Client: The target is the cobalamin biosynthesis protein CbiX.

Target sequence: MSYALVLLAHGSSDPNWRAPFEQFRDALLPRLDTPIRLAYMELCDPSLEDSVAQLVQAGTTRIEVLPLFFAAGRHLRKDVPAQIKELASLYDDLDITLLAPVGEHPDFIAALANAVADQVGESLRSHR

Starting minibinder: MSEIFEIFLRMDDDEREEFFEREVERRGVSPRNYSPLQFIFAMLSSMMQDYYDYKEDPEDRDEALRLLERAFRLFEIFLRAFAQ

Predicted complex (target, then binder):
Amino acid sequence: MSYALVLLAHGSSDPNWRAPFEQFRDALLPRLDTPIRLAYMELCDPSLEDSVAQLVQAGTTRIEVLPLFFAAGRHLRKDVPAQIKELASLYDDLDITLLAPVGEHPDFIAALANAVADQVGESLRSHR
Amino acid sequence: MSEIFEIFLRMDDDEREEFFEREVERRGVSPRNYSPLQFIFAMLSSMMQDYYDYKEDPEDRDEALRLLERAFRLFEIFLRAFAQ
Repeated sequence: MSYALVLLAHGSSDPNWRAPFEQFRDALLPRLDTPIRLAYMELCDPSLEDSVAQLVQAGTTRIEVLPLFFAAGRHLRKDVPAQIKELASLYDDLDITLLAPVGEHPDFIAALANAVADQVGESLRSHR
Repeated sequence: MSEIFEIFLRMDDDEREEFFEREVERRGVSPRNYSPLQFIFAMLSSMMQDYYDYKEDPEDRDEALRLLERAFRLFEIFLRAFAQ
């Protein structure tokens, strides 16, 4: 079984808005022994469909899609699941699933809370 | 809904980028905290685009707006935390 991760963002025609997601992908690469793709819902390439096609052509059989969002709006509740269902039907040996948005993951929330607490704690200790 | 969030909602892409850079500069965000804060703001901006995509469906638009406001408040918390 060959696994890959697809990071999914909304997309933007402005390169400055894409750069932080590209940096996140690049930071993940040395930590994971797996193919990682960054895909967009619209406005720029590659699309989710493009990324899945490339991964399947390379022999991937298991894909998890991780939305880079704080919470699920309509795209993630309806549009993307419909896309994923259609992609699963196009490729006989593909298991593709949509993960919860990264912002809803308990470990993501805990990590951000710890960062805030550490910064504030440092400020409180040094305020004397 | 806060006034600063209402102003944020009316910003275009260029205005949001200028807003982010102004806040980073005004608060003295250190260079090491810039990239994490920018990532958080990029996720917020993606949710804004989601909100605009639903403008023809009031229920989905109102939900997207509520979620966007919560994300904006999280961004403000991180902006303060990463400032000097």

Consultant: Every structure and outcome here is predicted, and none comes from a binding measurement.

Client: The first variant is M43Y+S46G. Binder Met43 lies against target Phe21, Leu68, Phe69, Phe70, Val102 and Phe108, and binder Ser46 also touches Phe69. What happens?

Consultant: It ranks lower than the starting design, which stays the parent, the best design so far. No reliable pose emerges. Tyrosine may fit that hydrophobic pocket less well than flexible methionine, but the two mutations aren't separated.

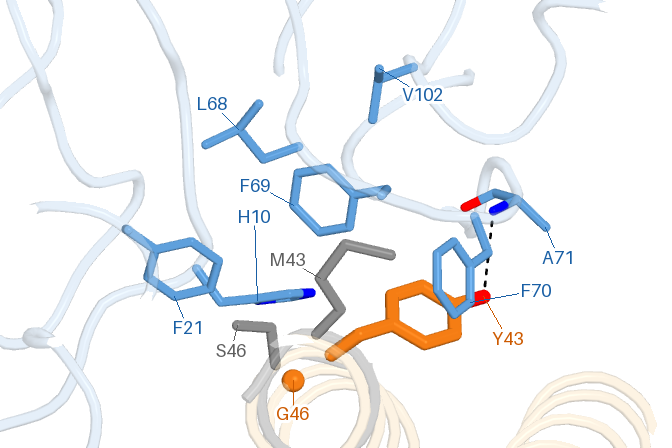
M43Y+S46G near target Phe21, Phe69 and Phe70, with old side chains gray, new ones orange and target residues blue. These views use one predicted model apiece and draw its polar contacts as dashes; some don't hold up in repeat predictions, and the text doesn't count them.

Client: What about Y54I+I77M? Binder Tyr54 rests on target Arg74 and His75, and binder Ile77 on target Val116.

Consultant: The pair is expected to hurt, and the binder's placement becomes uncertain. Losing an aromatic ring beside arginine and histidine is one possible cause.

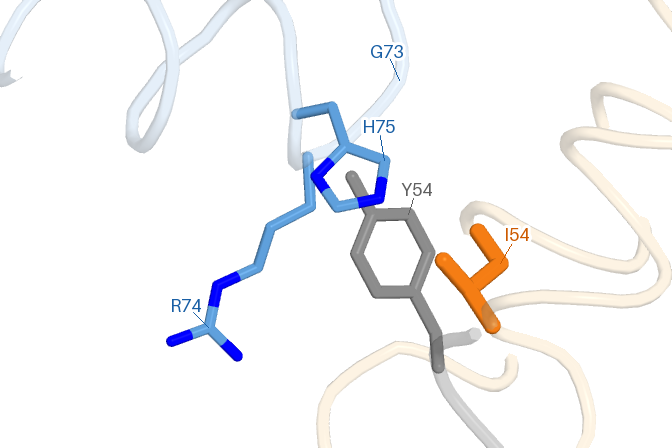
Y54I, laid onto the parent's pose, beside target Arg74 and His75.

Client: M43A+L74A shortens the binder's pocket methionine and its Leu74, which touches target Phe70. How does that fare?

Consultant: It ranks lower, with no dependable pose. Alanines probably leave gaps in the hydrophobic interface, though neither can be blamed alone.

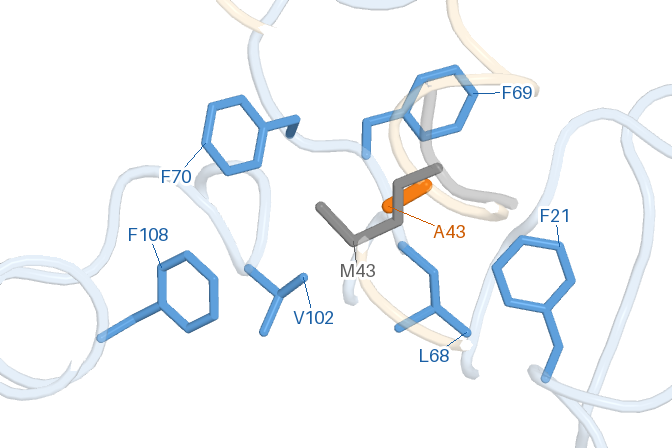
M43A among target Phe21, Leu68, Phe69, Phe70, Val102 and Phe108.

Client: And D13E? Binder Asp13 only grazes target Trp17.

Consultant: The ranking is about the same, so the parent stays. The longer Glu13 hydrogen-bonds to target Ser12 and lies against Trp17, as does binder Ala42. Binder Ser46 loses target Phe69, which may offset those gains.

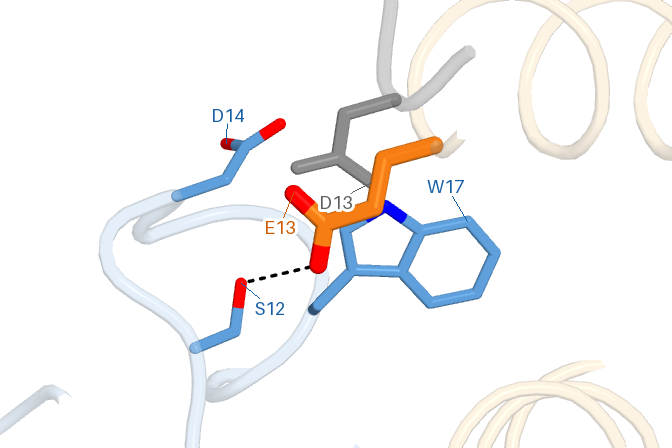
D13E beside target Ser12, Asp14 and Trp17.

Client: What does F39S+L74F do? Binder Phe39 covers target Pro20, Phe21 and Phe24, while binder Leu74 meets target Phe70.

Consultant: This variant ranks lower and cannot be placed with confidence. Small, polar serine is presumably a poor partner for that nonpolar patch, and the added bulk at 74 may contribute.

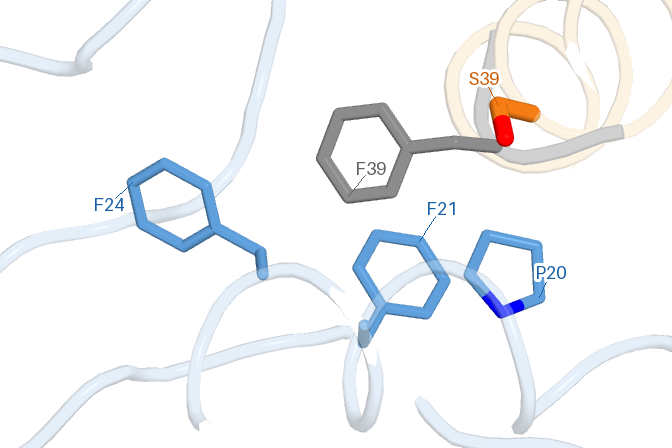
F39S facing target Pro20, Phe21 and Phe24.

Client: How about D53E+Y54F? Binder Asp53 hydrogen-bonds to target His10 and His75, close to the like charge of Glu42. Binder Tyr54 sits on target Arg74 and His75.

Consultant: It comes out level with the parent and isn't kept. Both new residues retain those contacts, although binder Asp50 loses target His75. Preserving the acid and the ring seems to preserve their roles.

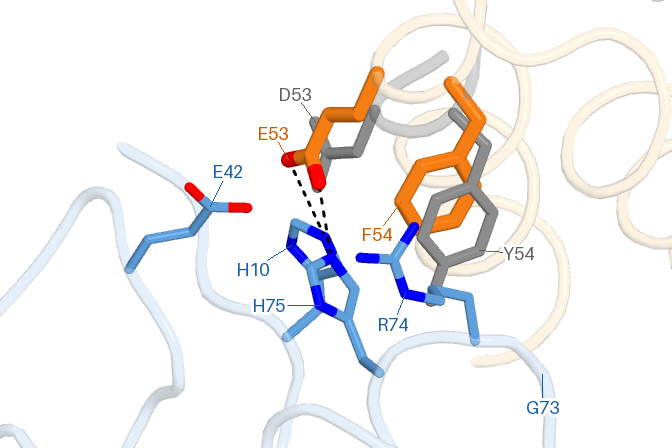
D53E+Y54F near target His10, Glu42, Arg74 and His75.

Client: In the binder's fourth helix, Phe78 contacts target Leu112 and Val116. What comes of F78V?

Consultant: It ranks higher and becomes the parent. Val78 only brushes target Val116, but binder Leu74 now reaches target Leu112. The ring may have been too bulky to let its neighbors settle against that target helix.

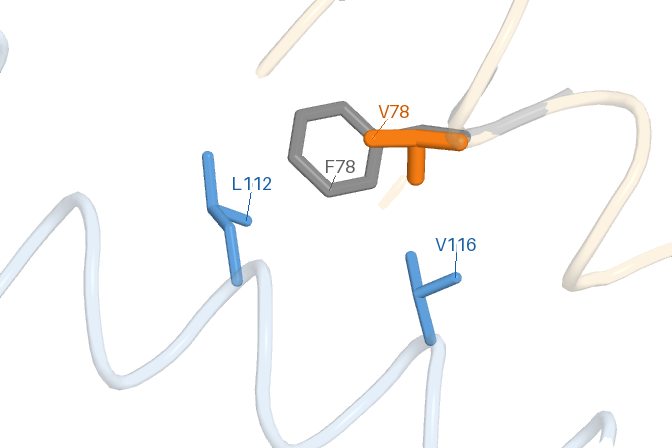
F78V opposite target Leu112 and Val116.

Client: And F41R+A42L+D50E+A81E? On the target, the binder's Phe41 touches Trp17, its Ala42 touches Pro20 and Phe21, its Asp50 touches His75, and its Ala81 touches Val116.

Consultant: These are expected to hurt badly, and no trustworthy pose remains. Charges at two nonpolar contacts and crowding at 42 are plausible causes, but no single mutation is isolated.

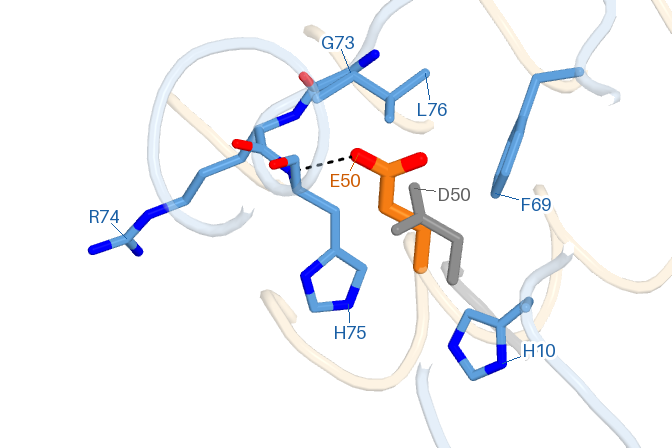
D50E near target His10, Gly73, Arg74 and His75.

Client: What of D13E+I40L? Binder Asp13 skims target Ser12 and Trp17, and binder Ile40 contacts target Phe70.

Consultant: The pair ranks higher, and both carry forward. Glu13 hydrogen-bonds to target Ser12 and meets Trp17 through packing and a backbone hydrogen bond. Leu40 spans target Phe70 and Leu112. Since D13E alone made little difference on an earlier parent, leucine's reach is the likelier explanation.

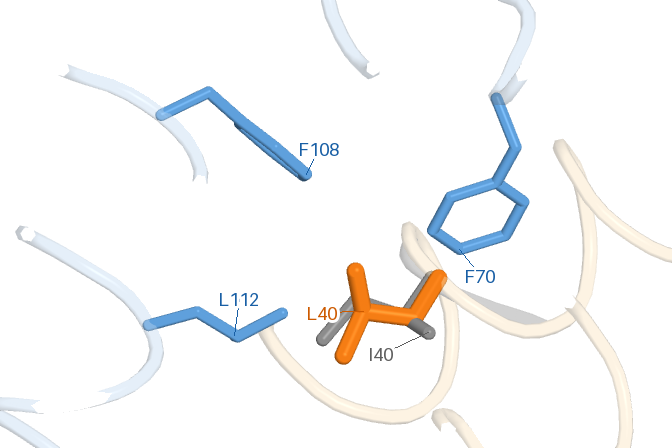
I40L beside target Phe70, Phe108 and Leu112.

Client: Binder Leu40 and Leu74 now both touch target Phe70 and Leu112. How does L40V+L74F compare?

Consultant: It ranks lower. Val40 keeps only target Phe70, Phe74 finds no stable partner, and binder Met43 loses target Val102. Valine may be too short and phenylalanine the wrong shape to bridge this surface.

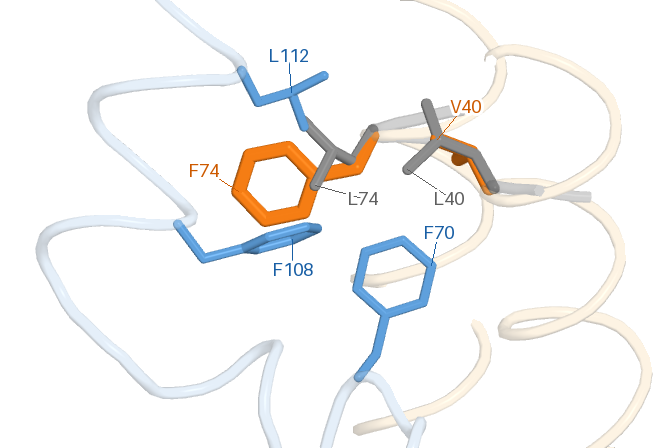
L40V+L74F near target Phe70, Phe108 and Leu112.

Client: What about S30K+P36L+Q49K+A71S? Binder Ser30, in a loop, and Pro36 make no lasting contact. Binder Gln49 touches target His10, and binder Ala71 touches target Phe70.

Consultant: Together they are expected to help, giving a new parent. On the target, the new Lys30 forms a salt bridge with Glu122, Leu36 reaches Leu112, Lys49 meets His10, Ser12 and Trp17, and Ser71 keeps Phe70. The added charge pair and hydrophobic contact may outweigh losses such as binder Ser35's hydrogen bond to target Gln23, though the credit can't be divided.

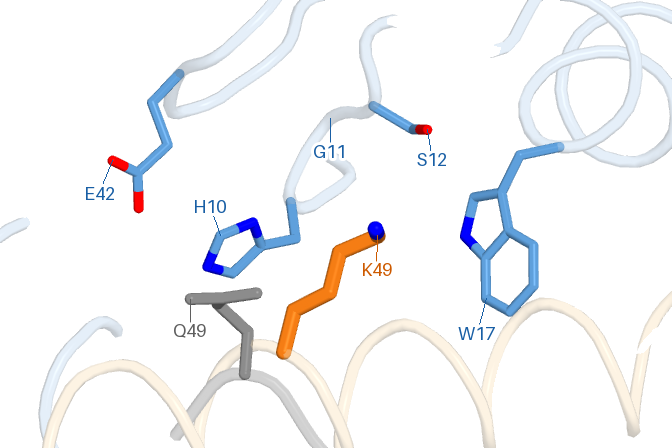
Q49K near target His10, Ser12, Trp17 and Glu42.

Client: And R32V+F82E? Binder Arg32 pairs with target Glu122, and binder Phe82 rests on target Ala115 and Gln119.

Consultant: That ranks lower. Val32 loses contact and Glu82 scarcely reaches the old partners. Binder Lys30 also loses its salt bridge, and binder Asn33 its hydrogen bond to target Gln119, suggesting that this whole edge loosens.

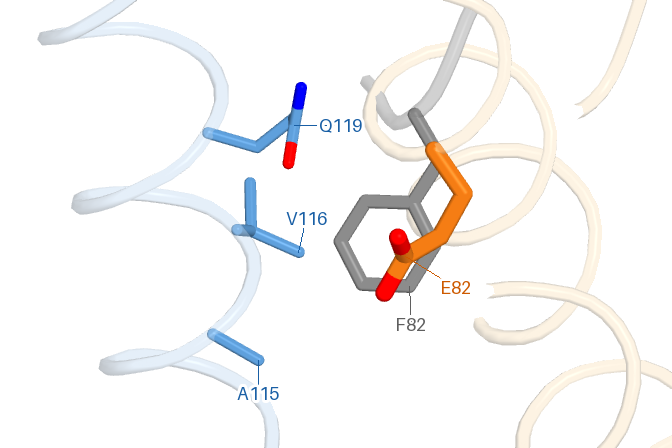
F82E beside target Ala115, Val116 and Gln119.

Client: Binder Leu67 touches target Ala71, and binder Ala81 touches target Val116. What does L67I+A81G do?

Consultant: It ranks higher and takes over as parent. Ile67 keeps the same partner, while Gly81 hardly touches the target. Binder Leu74, Val78 and Phe82 gain target Ile109, Leu112 and Val116 respectively, although binder Met47 loses target Phe70. Less bulk at 81 may let the helices sit closer, but the mutations aren't tested apart.

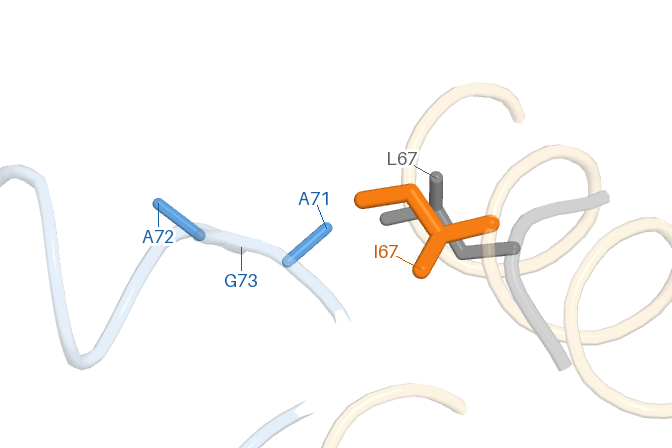
L67I beside target Ala71, Ala72 and Gly73.

Client: How about S46G+K49H? In this parent, binder Ser46 contacts target Phe69, and binder Lys49 contacts target His10.

Consultant: The pair is expected to help, and both are kept. His49 stays on target His10, Gly46 grazes His10 and Phe69, and binder Glu17 and Ala42 gain target Trp17. Glycine may make room for a closer fit. Its presence here also hints that tyrosine was the trouble in M43Y+S46G.

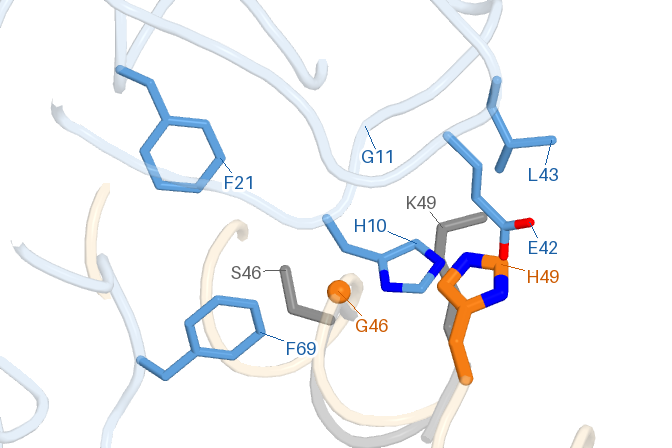
S46G+K49H near target His10, Glu42 and Phe69.

Client: What happens with E13R+K30S+V78F+G81A? Binder Glu13 engages target Ser12 and Trp17, and binder Lys30 pairs with target Glu122. Binder Val78 contacts target Leu112 and Val116, and binder Gly81 brushes that same helix.

Consultant: It ranks far lower. Arg13 hydrogen-bonds to target His10 instead, and the salt bridges to target Glu122 vanish. Phe78 and Ala81 both contact target Val116, but may bring back the crowding. Any of these changes could contribute.

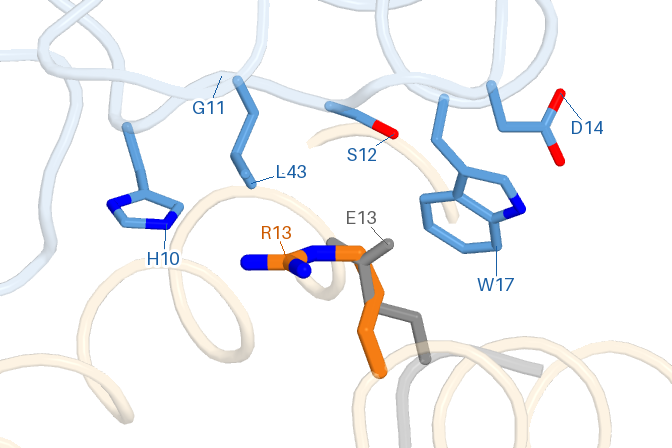
E13R near target His10, Ser12, Asp14 and Trp17.

Client: And E13A+G46K? Binder Glu13 holds target Ser12 and Trp17, while binder Gly46 just reaches target His10 and Phe69.

Consultant: This is expected to hurt a great deal. Ala13 has no steady partner. Lys46 lies against target His10 and Phe69, but binder Met47 loses target Phe69 and Phe70. Lysine may act as a wedge, compounding the loss at 13.

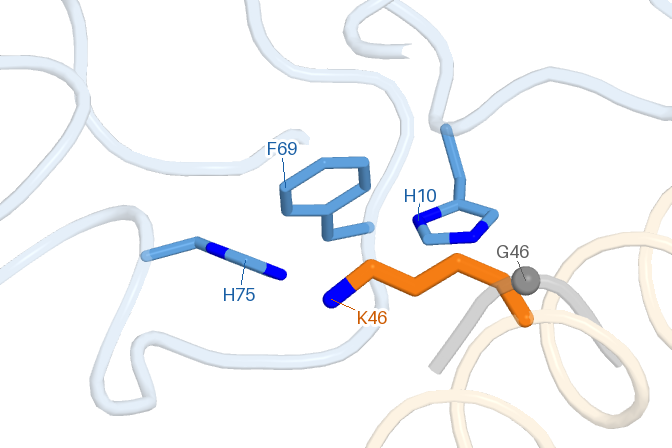
G46K among target His10, Phe69 and His75.

Client: What of R16H+V78L? Binder Arg16 skims target Trp17, and binder Val78 sits on target Leu112 and Val116.

Consultant: The variant ranks much lower. His16 settles on target Trp17, which binder Glu13 loses, and binder Asp60 loses its salt bridge to target Arg77. Leu78 keeps valine's partners. Excess bulk at 78 would fit the earlier results, but the contacts don't clearly explain so large a drop.

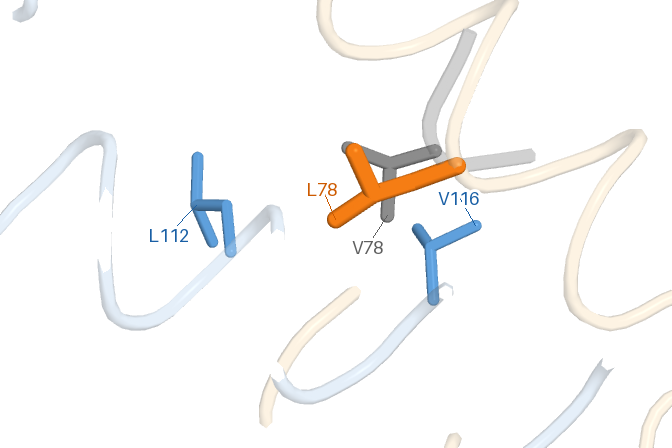
V78L opposite target Leu112 and Val116.

Client: Binder Glu63 forms a salt bridge with target Arg77, and binder Arg70 has no consistent contact. How does E63H+R70H fare?

Consultant: There is little change, and the parent stays. His63 still touches target Arg77 and hydrogen-bonds to the backbone of target Ala72, perhaps compensating for the salt bridge. Binder His70 remains unengaged.

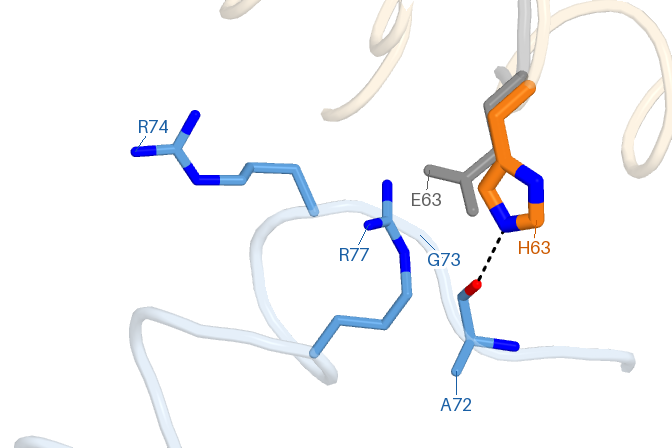
E63H near target Ala72 and Arg77.

Client: And E17Y? Binder Glu17 hydrogen-bonds to target Asn16, touches Trp17 and lies near the like charge of target Asp14.

Consultant: It roughly ties with the parent and isn't adopted. Tyr17 rests against target Asn16 and Trp17. Relieving the repulsion and losing the hydrogen bond may cancel out.

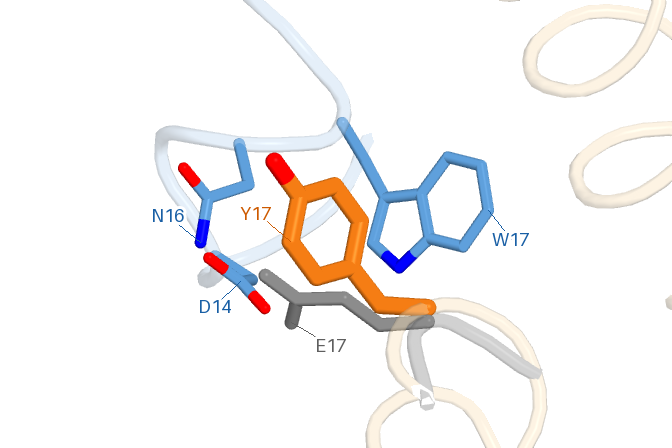
E17Y beside target Asp14, Asn16 and Trp17.

Client: Which design is best overall?

Consultant: The one carrying D13E+S30K+P36L+I40L+S46G+Q49H+L67I+A71S+F78V+A81G. It ranks far higher than the start, and its interface is predicted with confidence.

Final sequence: MSEIFEIFLRMDEDEREEFFEREVERRGVKPRNYSLLQFLFAMLSGMMHDYYDYKEDPEDRDEALRILERSFRLFEIVLRGFAQ

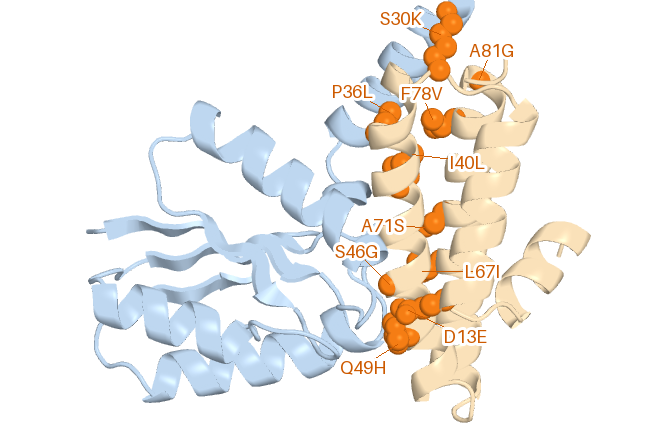
The final complex, with the target pale blue, the binder pale orange and side chains that differ from the start as orange spheres.

Client: So what does this target want from a binder?

Consultant: The predictions favor a closely fitted hydrophobic center. On the binder's third helix, flexible Met43 fills the pocket around target Phe21, Phe69 and Phe70, and aromatic Phe39 covers target Pro20, Phe21 and Phe24. Leucines at binder positions 40 and 74 bridge target Phe70 and Leu112, with binder Leu36 alongside. Small residues are favored nearby: valine at 78, which has the most direct evidence, and glycine at 46 and 81.

Around the rim, the favored design matches polar and ring chemistry. Binder Lys30 and Arg32 pair with target Glu122, binder Glu13 reaches target Ser12 and Trp17, and an acid at 53 and an aromatic ring at 54 meet target His75. Binder positions 17 and 63 tolerate the alternatives tried.

The predictions disfavor variants that add bulk at 46 or 78, shrink 39 or 40, put alanine or a ring at 43 or 74, place charges on nonpolar contacts, or give up the salt bridges to target Glu122. Most of these lessons come from combined mutations, so they are firmer as a pattern than at any single position.